Designing an antibody Fv against a bacterial MbtH-like domain-containing protein

Target sequence: MASEDLQQDEVLFQVVVNHEEQYSIWPQHKLVPHGWSGVGTSGDKATCLEWIRKVWVDMRPLSVR

Starting heavy (HC) and light (LC) chains, each numbered sequentially: VH: QVQLQQPGAELVKPGASVKLSCKASGYTFIKSPMHWVKQRPGRGLEWIGRIDPALDTAKYNEKFKSKATLTVDKPSSTAYMQLSSLTSEDSAVYYCARSVFSRGTTEFYWGQGTTLTVSS VL: QAVVTQESALTTSPGETVTLTCRSSTGAMTESNHLNWVQEKPDHLFTGLIGGTRNRMPGVPARFSGSLIGDKAALTITGAQTEDEAIYFCALRYGLTVVFGGGTKLTVL

The predicted pose of the binder on its target:
């Protein structure tokens, strides 16, 4: 229990997307990489991954669909 | 084209509840949260909250937690905001607004607003 | 509670360049802030102008641009037009919440 309390603020992530409609997570407080934008969903890692699981059902790049 | 369709006006009595609707079209409804915003003259814009249709979860401005309840109906692509225990302070224009990813950036689209009048 | 601050009013003339600013009480604005600029015209007509710090939304005239200046976000109108008379809001996301600035009333005379 001890060391986790010293480092674990509730680490928040955001869901990000690129122009090919591919999704990832990114730390809420960090600059989103060039080519990516937030979708407006944030939360802990599990929440963001659940969002991706429910939304990104066709994982192929948009350009090949 | 993205459209958020809201009724133009609602007239209700103090103490009642009202459920405001926002029907979305032109995009995949579950891919973006729906935000709700209150506007009163001289008071600017107040963010009420957002609902994430994919997760069926809402986050609220603490000021509005006991006033507003956000829901969605996924089959009809419609978001709802229920306002309870209405008073004259609730008379305002209420907007829905959503984000969409396009051209490498997030774009916000606004509904036309519903004017709520709470009057005896 | 984060506070987002904008000029309450600015006046310009057609053809002039005007810059509106947006400041956060929580610190300097960076490219990682989730900023949006929104225009309100009469009859509650809201139009998104800038997504992120500098991405002009589709259909928005090229005279509108976004940037960072010092610790603030900025919206610049290069060559203001009479139809640009409006109220301009910035909106910032803090974690899971959104905070609007008070809005800047731009008058074009």
């Amino acid at each position: 229990m001890a060391s986790e309390d010293l480092q674990q603020d509730e680490v928040l992530f955001q869901v990000v997307v690129n122009h090919e409609e591919q999704y990832s997570i990114w730390p809420q407080h960090k600059l989103v990489p060039h080519g990516w934008s937030g979708v407006g969903t944030s939360g802990d890692k599990a929440t963001c991954l659940e969002w991706i699981r429910k939304v990104w059902v066709d994982m192929r790049p948009l350009s090949v669909r | 084209q993205v459209q958020l369709q809201q009724p133009g006006a609602e007239l209700v009595k103090p103490g009642a509840s009202v459920k405001l609707s926002c029907k979305a079209s032109g995009y995949t409804f579950i891919k973006s949260p729906m935000h709700w915003v209150k506007q009163r003259p001289g008071r600017g814009l107040e963010w009420i909250g957002r609902i994430d249709p994919a997760l069926d979860t809402a986050k609220y401005n603490e000021k509005f937690k006991s006033k507003a309840t956000l829901t969605v109906d996924k089959p009809s692509s419609t978001a709802y905001m229920q306002l309870s225990s209405l008073t004259s302070e609730d008379s305002a224009v209420y907007y829905c607004a959503r984000s969409v990813f396009s051209r490498g950036t997030t774009e916000f689209y606004w509904g036309q607003g519903t004017t709520l009048t709470v009057s005896s | 509670q984060a506070v987002v601050t904008q000029e309450s009013a600015l006046t310009t003339s057609p053809g002039e360049t005007v810059t509106l600013t947006c400041r956060s009480s929580t610190g300097a604005m960076t490219e990682s802030n989730h900023l949006n600029w929104v225009q309100e015209k009469p009859d509650h007509l809201f139009t998104g102008l800038i997504g992120g710090t500098r991405n002009r939304m589709p259909g928005v005239p090229a005279r509108f641009s976004g940037s960072l200046i010092g610790d603030k976000a900025a919206l610049t109108i290069t060559g203001a037009q009479t139809e640009d008379e409006a109220i301009y809001f910035c909106a910032l996301r803090y974690g899971l919440t959104v905070v609007f600035g008070g809005g800047t009333k731009l008058t074009v005379l």

All structures and binding changes here are computed predictions, not observations.

The first candidate is HC F101→R in CDR-H3, with LC H34→L/R93→H in CDR-L1 and CDR-L3. The starting design has no reliable pose, so the old residues have no assignable contacts. The prediction comes out about level. The pose remains uncertain, and the starting design stays as the running best.

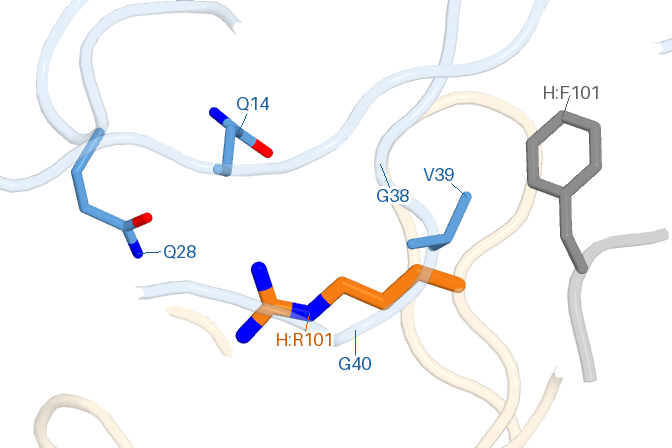
HC F101→R near target G38, V39 and G40, with the old binder overlaid on the new pose (old side chain gray, new orange, target blue). The close-ups each come from a single predicted structure, whose polar contacts are dashed; a bond that most other predictions lack is treated as absent in the text.

Next comes HC S102→G/G104→Y, at CDR-H3 positions whose contacts are likewise unknown. The calculation favors it, and it becomes the running best. The Fv now has a defined pose, yet neither new residue touches the target consistently. Moving the flexible glycine and adding a ring may reshape the loop, though the contacts do not explain the gain.

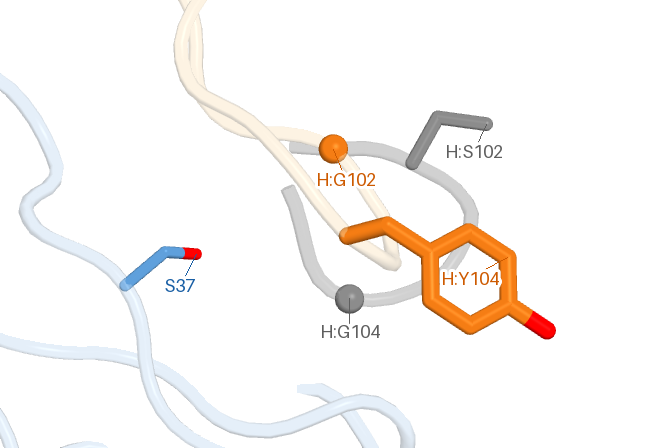
HC S102→G/G104→Y beside target S37.

HC K31→M is paired with LC S32→H/G95→Q. HC K31, in CDR-H1, forms a salt bridge with target E21 and rests against V55; LC S32 grazes target H29, and LC G95 grazes L12 and Q28. This candidate comes out behind in the prediction, with no dependable pose. Methionine keeps a long side chain but lacks the charge, a plausible cost, although the light-chain swaps may contribute.

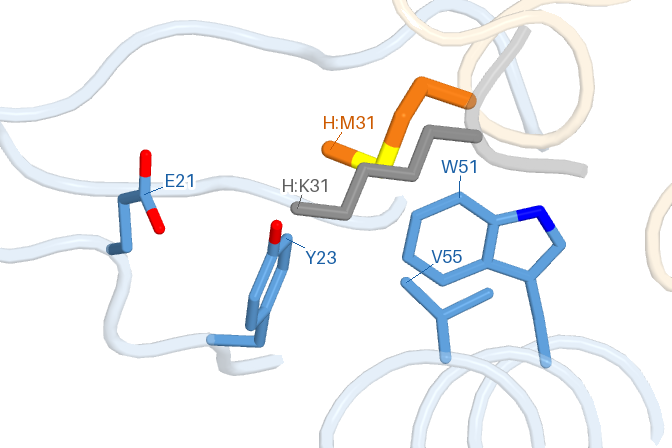
HC K31→M with target E21, Y23, W51 and V55.

HC K31→D/S99→I/F101→N changes the same lysine and two CDR-H3 residues: HC S99 brushes target V39 and G40, and HC F101 brushes G38 and V39. The calculation strongly disfavors it, and the pose becomes uncertain. Aspartate could repel target E21, while branched isoleucine may crowd the neighboring loop.

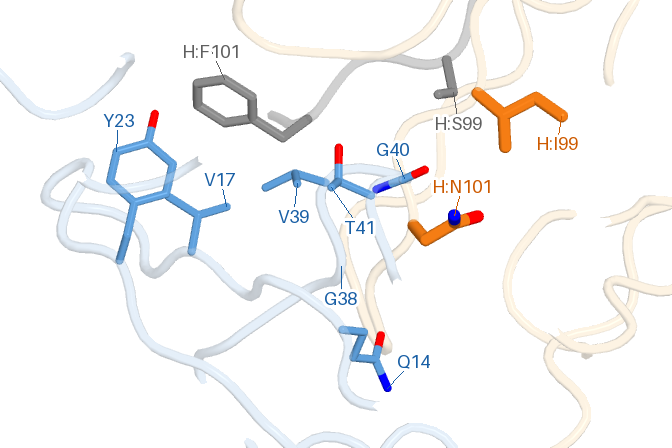
HC S99→I/F101→N overlaid on the earlier pose, near target G38, V39 and G40.

HC T106→H with LC Y94→Q/T97→Y alters CDR-H3 and CDR-L3 residues that make no lasting target contact. The candidate comes out ahead in the prediction, and all three swaps are carried forward. The new side chains also stay off the target, but HC T105 now meets target S37, and the backbone of LC G95 hydrogen-bonds to Q28. The benefit probably comes indirectly, through the positioning of neighbors.

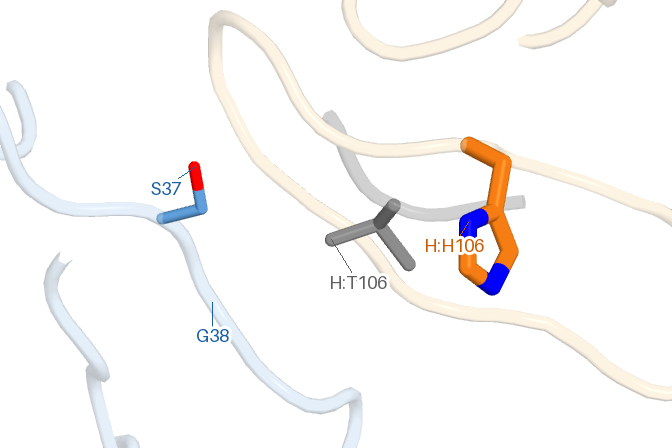
HC T106→H near target S37 and G38.

Consider HC Y104→V with LC L96→F. The tyrosine now lies against target W36 and S37, and the CDR-L3 leucine against S42. The calculation disfavors the pair. Valine makes no stable contact, phenylalanine touches target Q8 instead, and both contacts gained by the previous candidate disappear. Valine may be too short, and phenylalanine too bulky for the leucine's place.

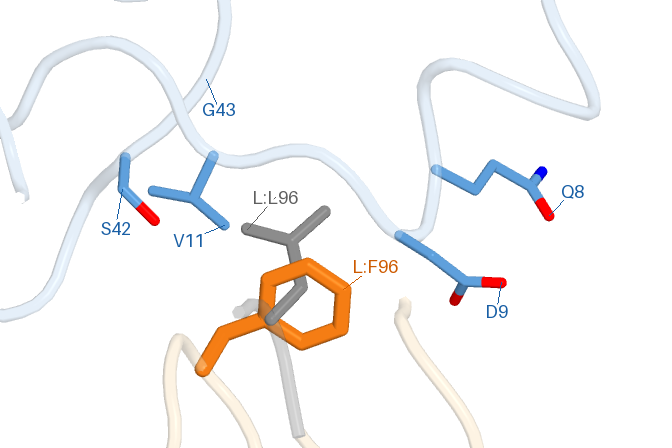
LC L96→F with target Q8, D9, V11, S42 and G43.

HC L55→H with LC L96→A replaces two leucines. HC L55, in CDR-H2, sits against E50 and W51 on the target's helix, while LC L96 touches target S42. In the prediction this falls far behind, and no clear pose emerges. Histidine is more polar and alanine much smaller, so both swaps may give up nonpolar packing.

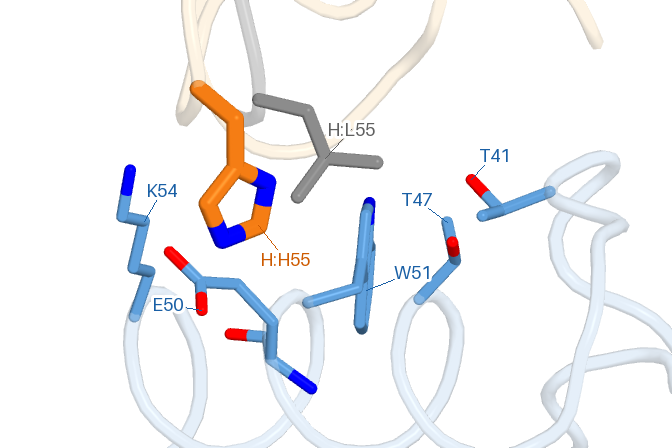
HC L55→H overlaid on the earlier pose, near target E50, W51 and K54.

In HC D52→S/Y104→H, the CDR-H2 aspartate starts with hydrogen bonds to target T41 and W51, and the tyrosine against W36 and S37. The calculation disfavors this candidate. The pose shifts: serine only skims target W51, histidine has no regular partner, and HC T105 leaves S37, although HC F101 gains packing against G38 and V39. Serine probably cannot replace the carboxylate as a hydrogen-bond acceptor here.

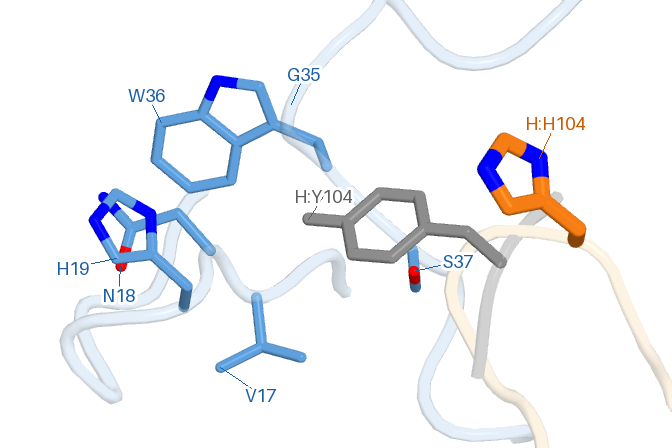
HC Y104→H near target G35, W36 and S37.

HC F101→I/Y104→N changes that tyrosine along with a phenylalanine that covers target G40 and makes a backbone-to-backbone hydrogen bond with G38. It comes out behind in the prediction. Isoleucine touches target G38 and G40 without the hydrogen bond, and asparagine only grazes L31. HC R103 gains contact with target H34, while HC T105 loses S37. The lost bond and smaller side chains could each matter.

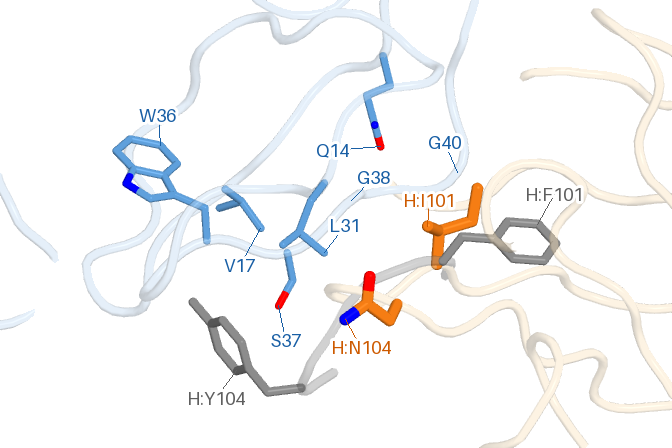
HC F101→I/Y104→N with target L31, W36, S37, G38 and G40.

HC K31→W/F101→L replaces the lysine touching target E21 and V55 and the phenylalanine at G38 and G40. The calculation disfavors it heavily, leaving no trustworthy pose. Neutral, acidic and aromatic replacements for HC K31 have now all accompanied predicted losses. That suggests the positive charge matters, though none was tested alone.

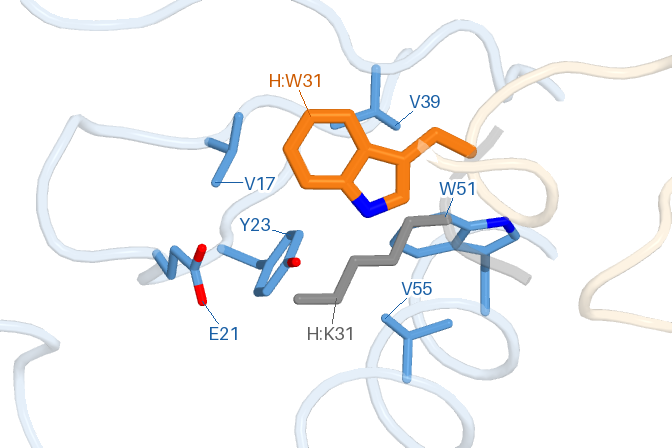
HC K31→W with target E21, Y23, W51 and V55.

HC G102→S/Y104→F restores a serine where glycine skims target G38, and removes the hydroxyl from the ring lying on W36 and S37. The prediction puts it behind. Serine lightly touches target S37 and G38, phenylalanine moves to L31, and HC T105 loses S37. The loop may need glycine's flexibility, the hydroxyl, or both.

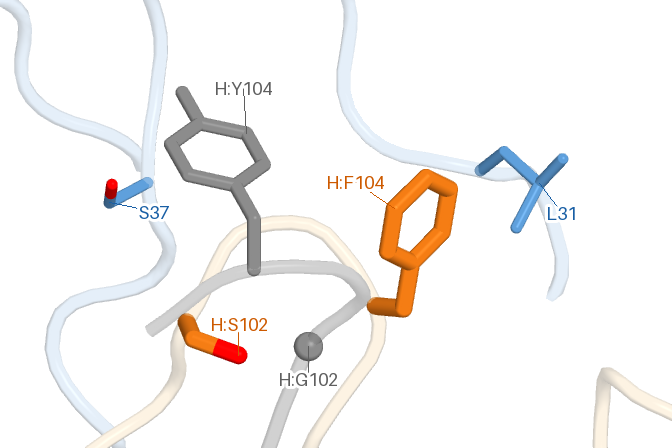
HC G102→S/Y104→F near target L31 and S37, with the old binder overlaid on the new pose.

HC L55→D/V100→P changes the leucine against target E50 and W51 and a CDR-H3 valine against V39. It comes out far behind in the prediction, without a settled pose. Aspartate would put negative charge beside target E50 and remove nonpolar cover from W51; proline may also distort the loop.

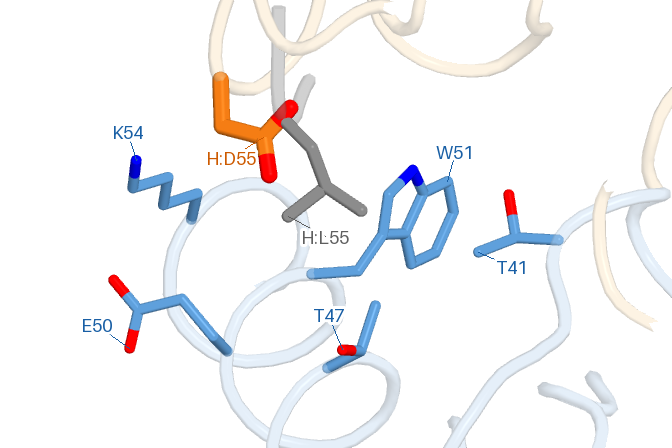
HC L55→D near target T47, E50, W51 and K54.

HC S99→P/F101→P acts on either side of that valine. The serine brushes target V39 and G40, while the phenylalanine covers G40 and bonds to G38 through its backbone. The calculation strongly favors this candidate, which becomes the running best. HC P99 now rests on target G40, and HC P101 only grazes G38. HC G102 takes over the backbone bond to target G38, HC R103 meets H34, and HC Y104 meets L31, although HC T105 leaves S37. Proline restricts backbone motion, so the pair may hold CDR-H3 in a shape that suits this target loop.

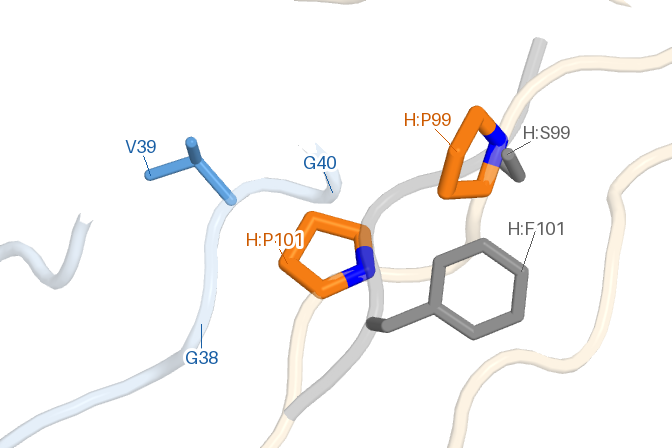
HC S99→P/F101→P with target G38, V39 and G40.

HC A54→W/P99→H/P101→S replaces a CDR-H2 alanine touching target W51, plus the prolines beside G40 and G38. The prediction places it far behind, and the pose is no longer reliable. Tryptophan may crowd the target's helix, and removing the prolines probably loosens CDR-H3; these effects cannot be separated.

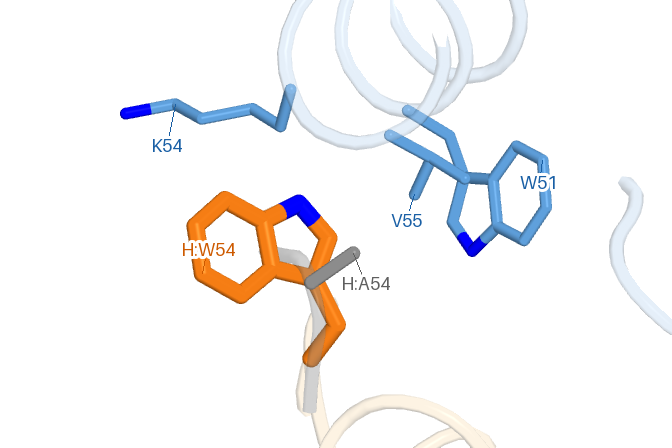
HC A54→W with target W51, K54 and V55.

HC R103→K comes with LC L96→Y/Y97→F. The arginine hydrogen-bonds to the backbone of target V32 and lies against H34; LC L96 touches target L12 and S42, and LC Y97 has no stable contact. The calculation disfavors the candidate. Lysine bonds to the backbone of target V32, P33 and W36 and packs against V32 instead of H34. HC R50 gains hydrogen bonds to target S42, and HC P33 meets T41. However, LC Y96 only skims target E10, L12 and S42, and LC F97 stays clear. Lost packing may outweigh the added bonds, but the contacts give no clear answer.

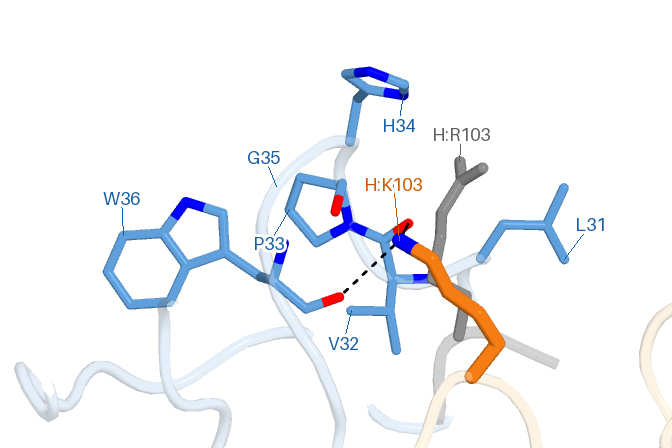
HC R103→K beside the target loop from L31 to W36.

HC D52→A/L55→S replaces the aspartate hydrogen-bonded to target W51 and the leucine against E50 and W51. This candidate comes out far behind in the prediction and has no well-defined pose. Removing both an acceptor and a nonpolar surface probably undermines CDR-H2's hold on the helix.

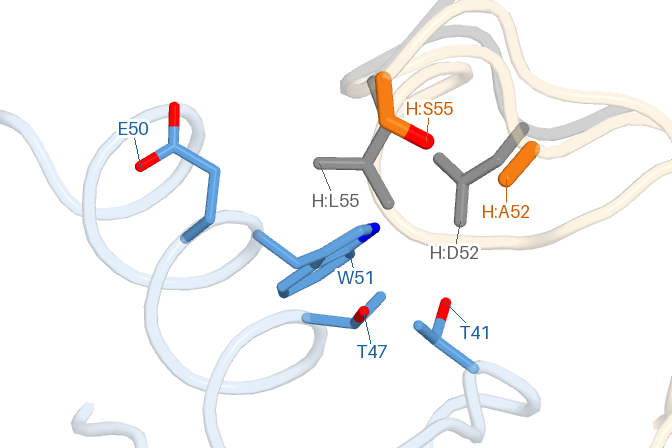
HC D52→A/L55→S overlaid on the earlier pose, near target T41, T47, E50 and W51.

The best design overall carries HC S99→P/F101→P/S102→G/G104→Y/T106→H and LC Y94→Q/T97→Y. The calculation places it far ahead of the start and is confident about its interface.

Final sequences: VH: QVQLQQPGAELVKPGASVKLSCKASGYTFIKSPMHWVKQRPGRGLEWIGRIDPALDTAKYNEKFKSKATLTVDKPSSTAYMQLSSLTSEDSAVYYCARPVPGRYTHEFYWGQGTTLTVSS VL: QAVVTQESALTTSPGETVTLTCRSSTGAMTESNHLNWVQEKPDHLFTGLIGGTRNRMPGVPARFSGSLIGDKAALTITGAQTEDEAIYFCALRQGLYVVFGGGTKLTVL

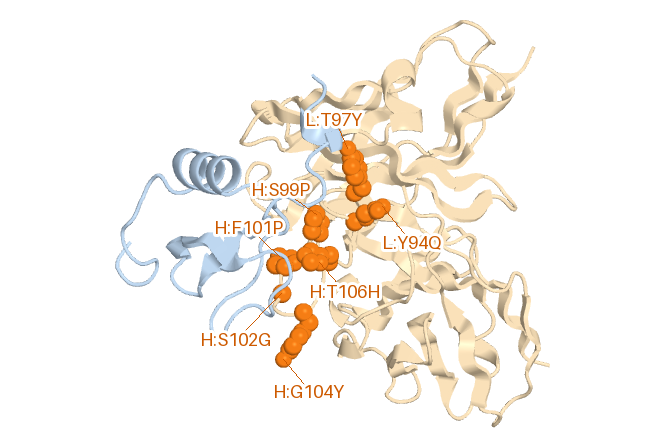
The final complex, with the target pale blue, the binder pale orange and side chains that differ from the start as orange spheres.

Because swaps came in groups, preferences at single positions remain inferences. Around the target's helix, the predictions favor positively charged HC K31 beside target E21 and V55, and a CDR-H2 that surrounds W51 with an acceptor at HC D52, a small side chain at HC A54 and a nonpolar one at HC L55.

Along the target's loops, they favor a shaped CDR-H3: prolines at HC 99 and 101, HC G102 bonding to the backbone of target G38, HC R103 at V32 and H34, and HC Y104 against L31. HC P33 also rests on target G40. On the light chain, LC H34 hydrogen-bonds to the backbone of target H29, LC G95 bonds to Q28, and the mid-sized, nonpolar LC L96 fits against L12 and S42.

The predictions argue against losing the charge at HC 31, shortening HC D52, adding bulk at HC 54, putting polar residues at HC 55, replacing HC Y104, or giving LC 96 a ring or a very small side chain.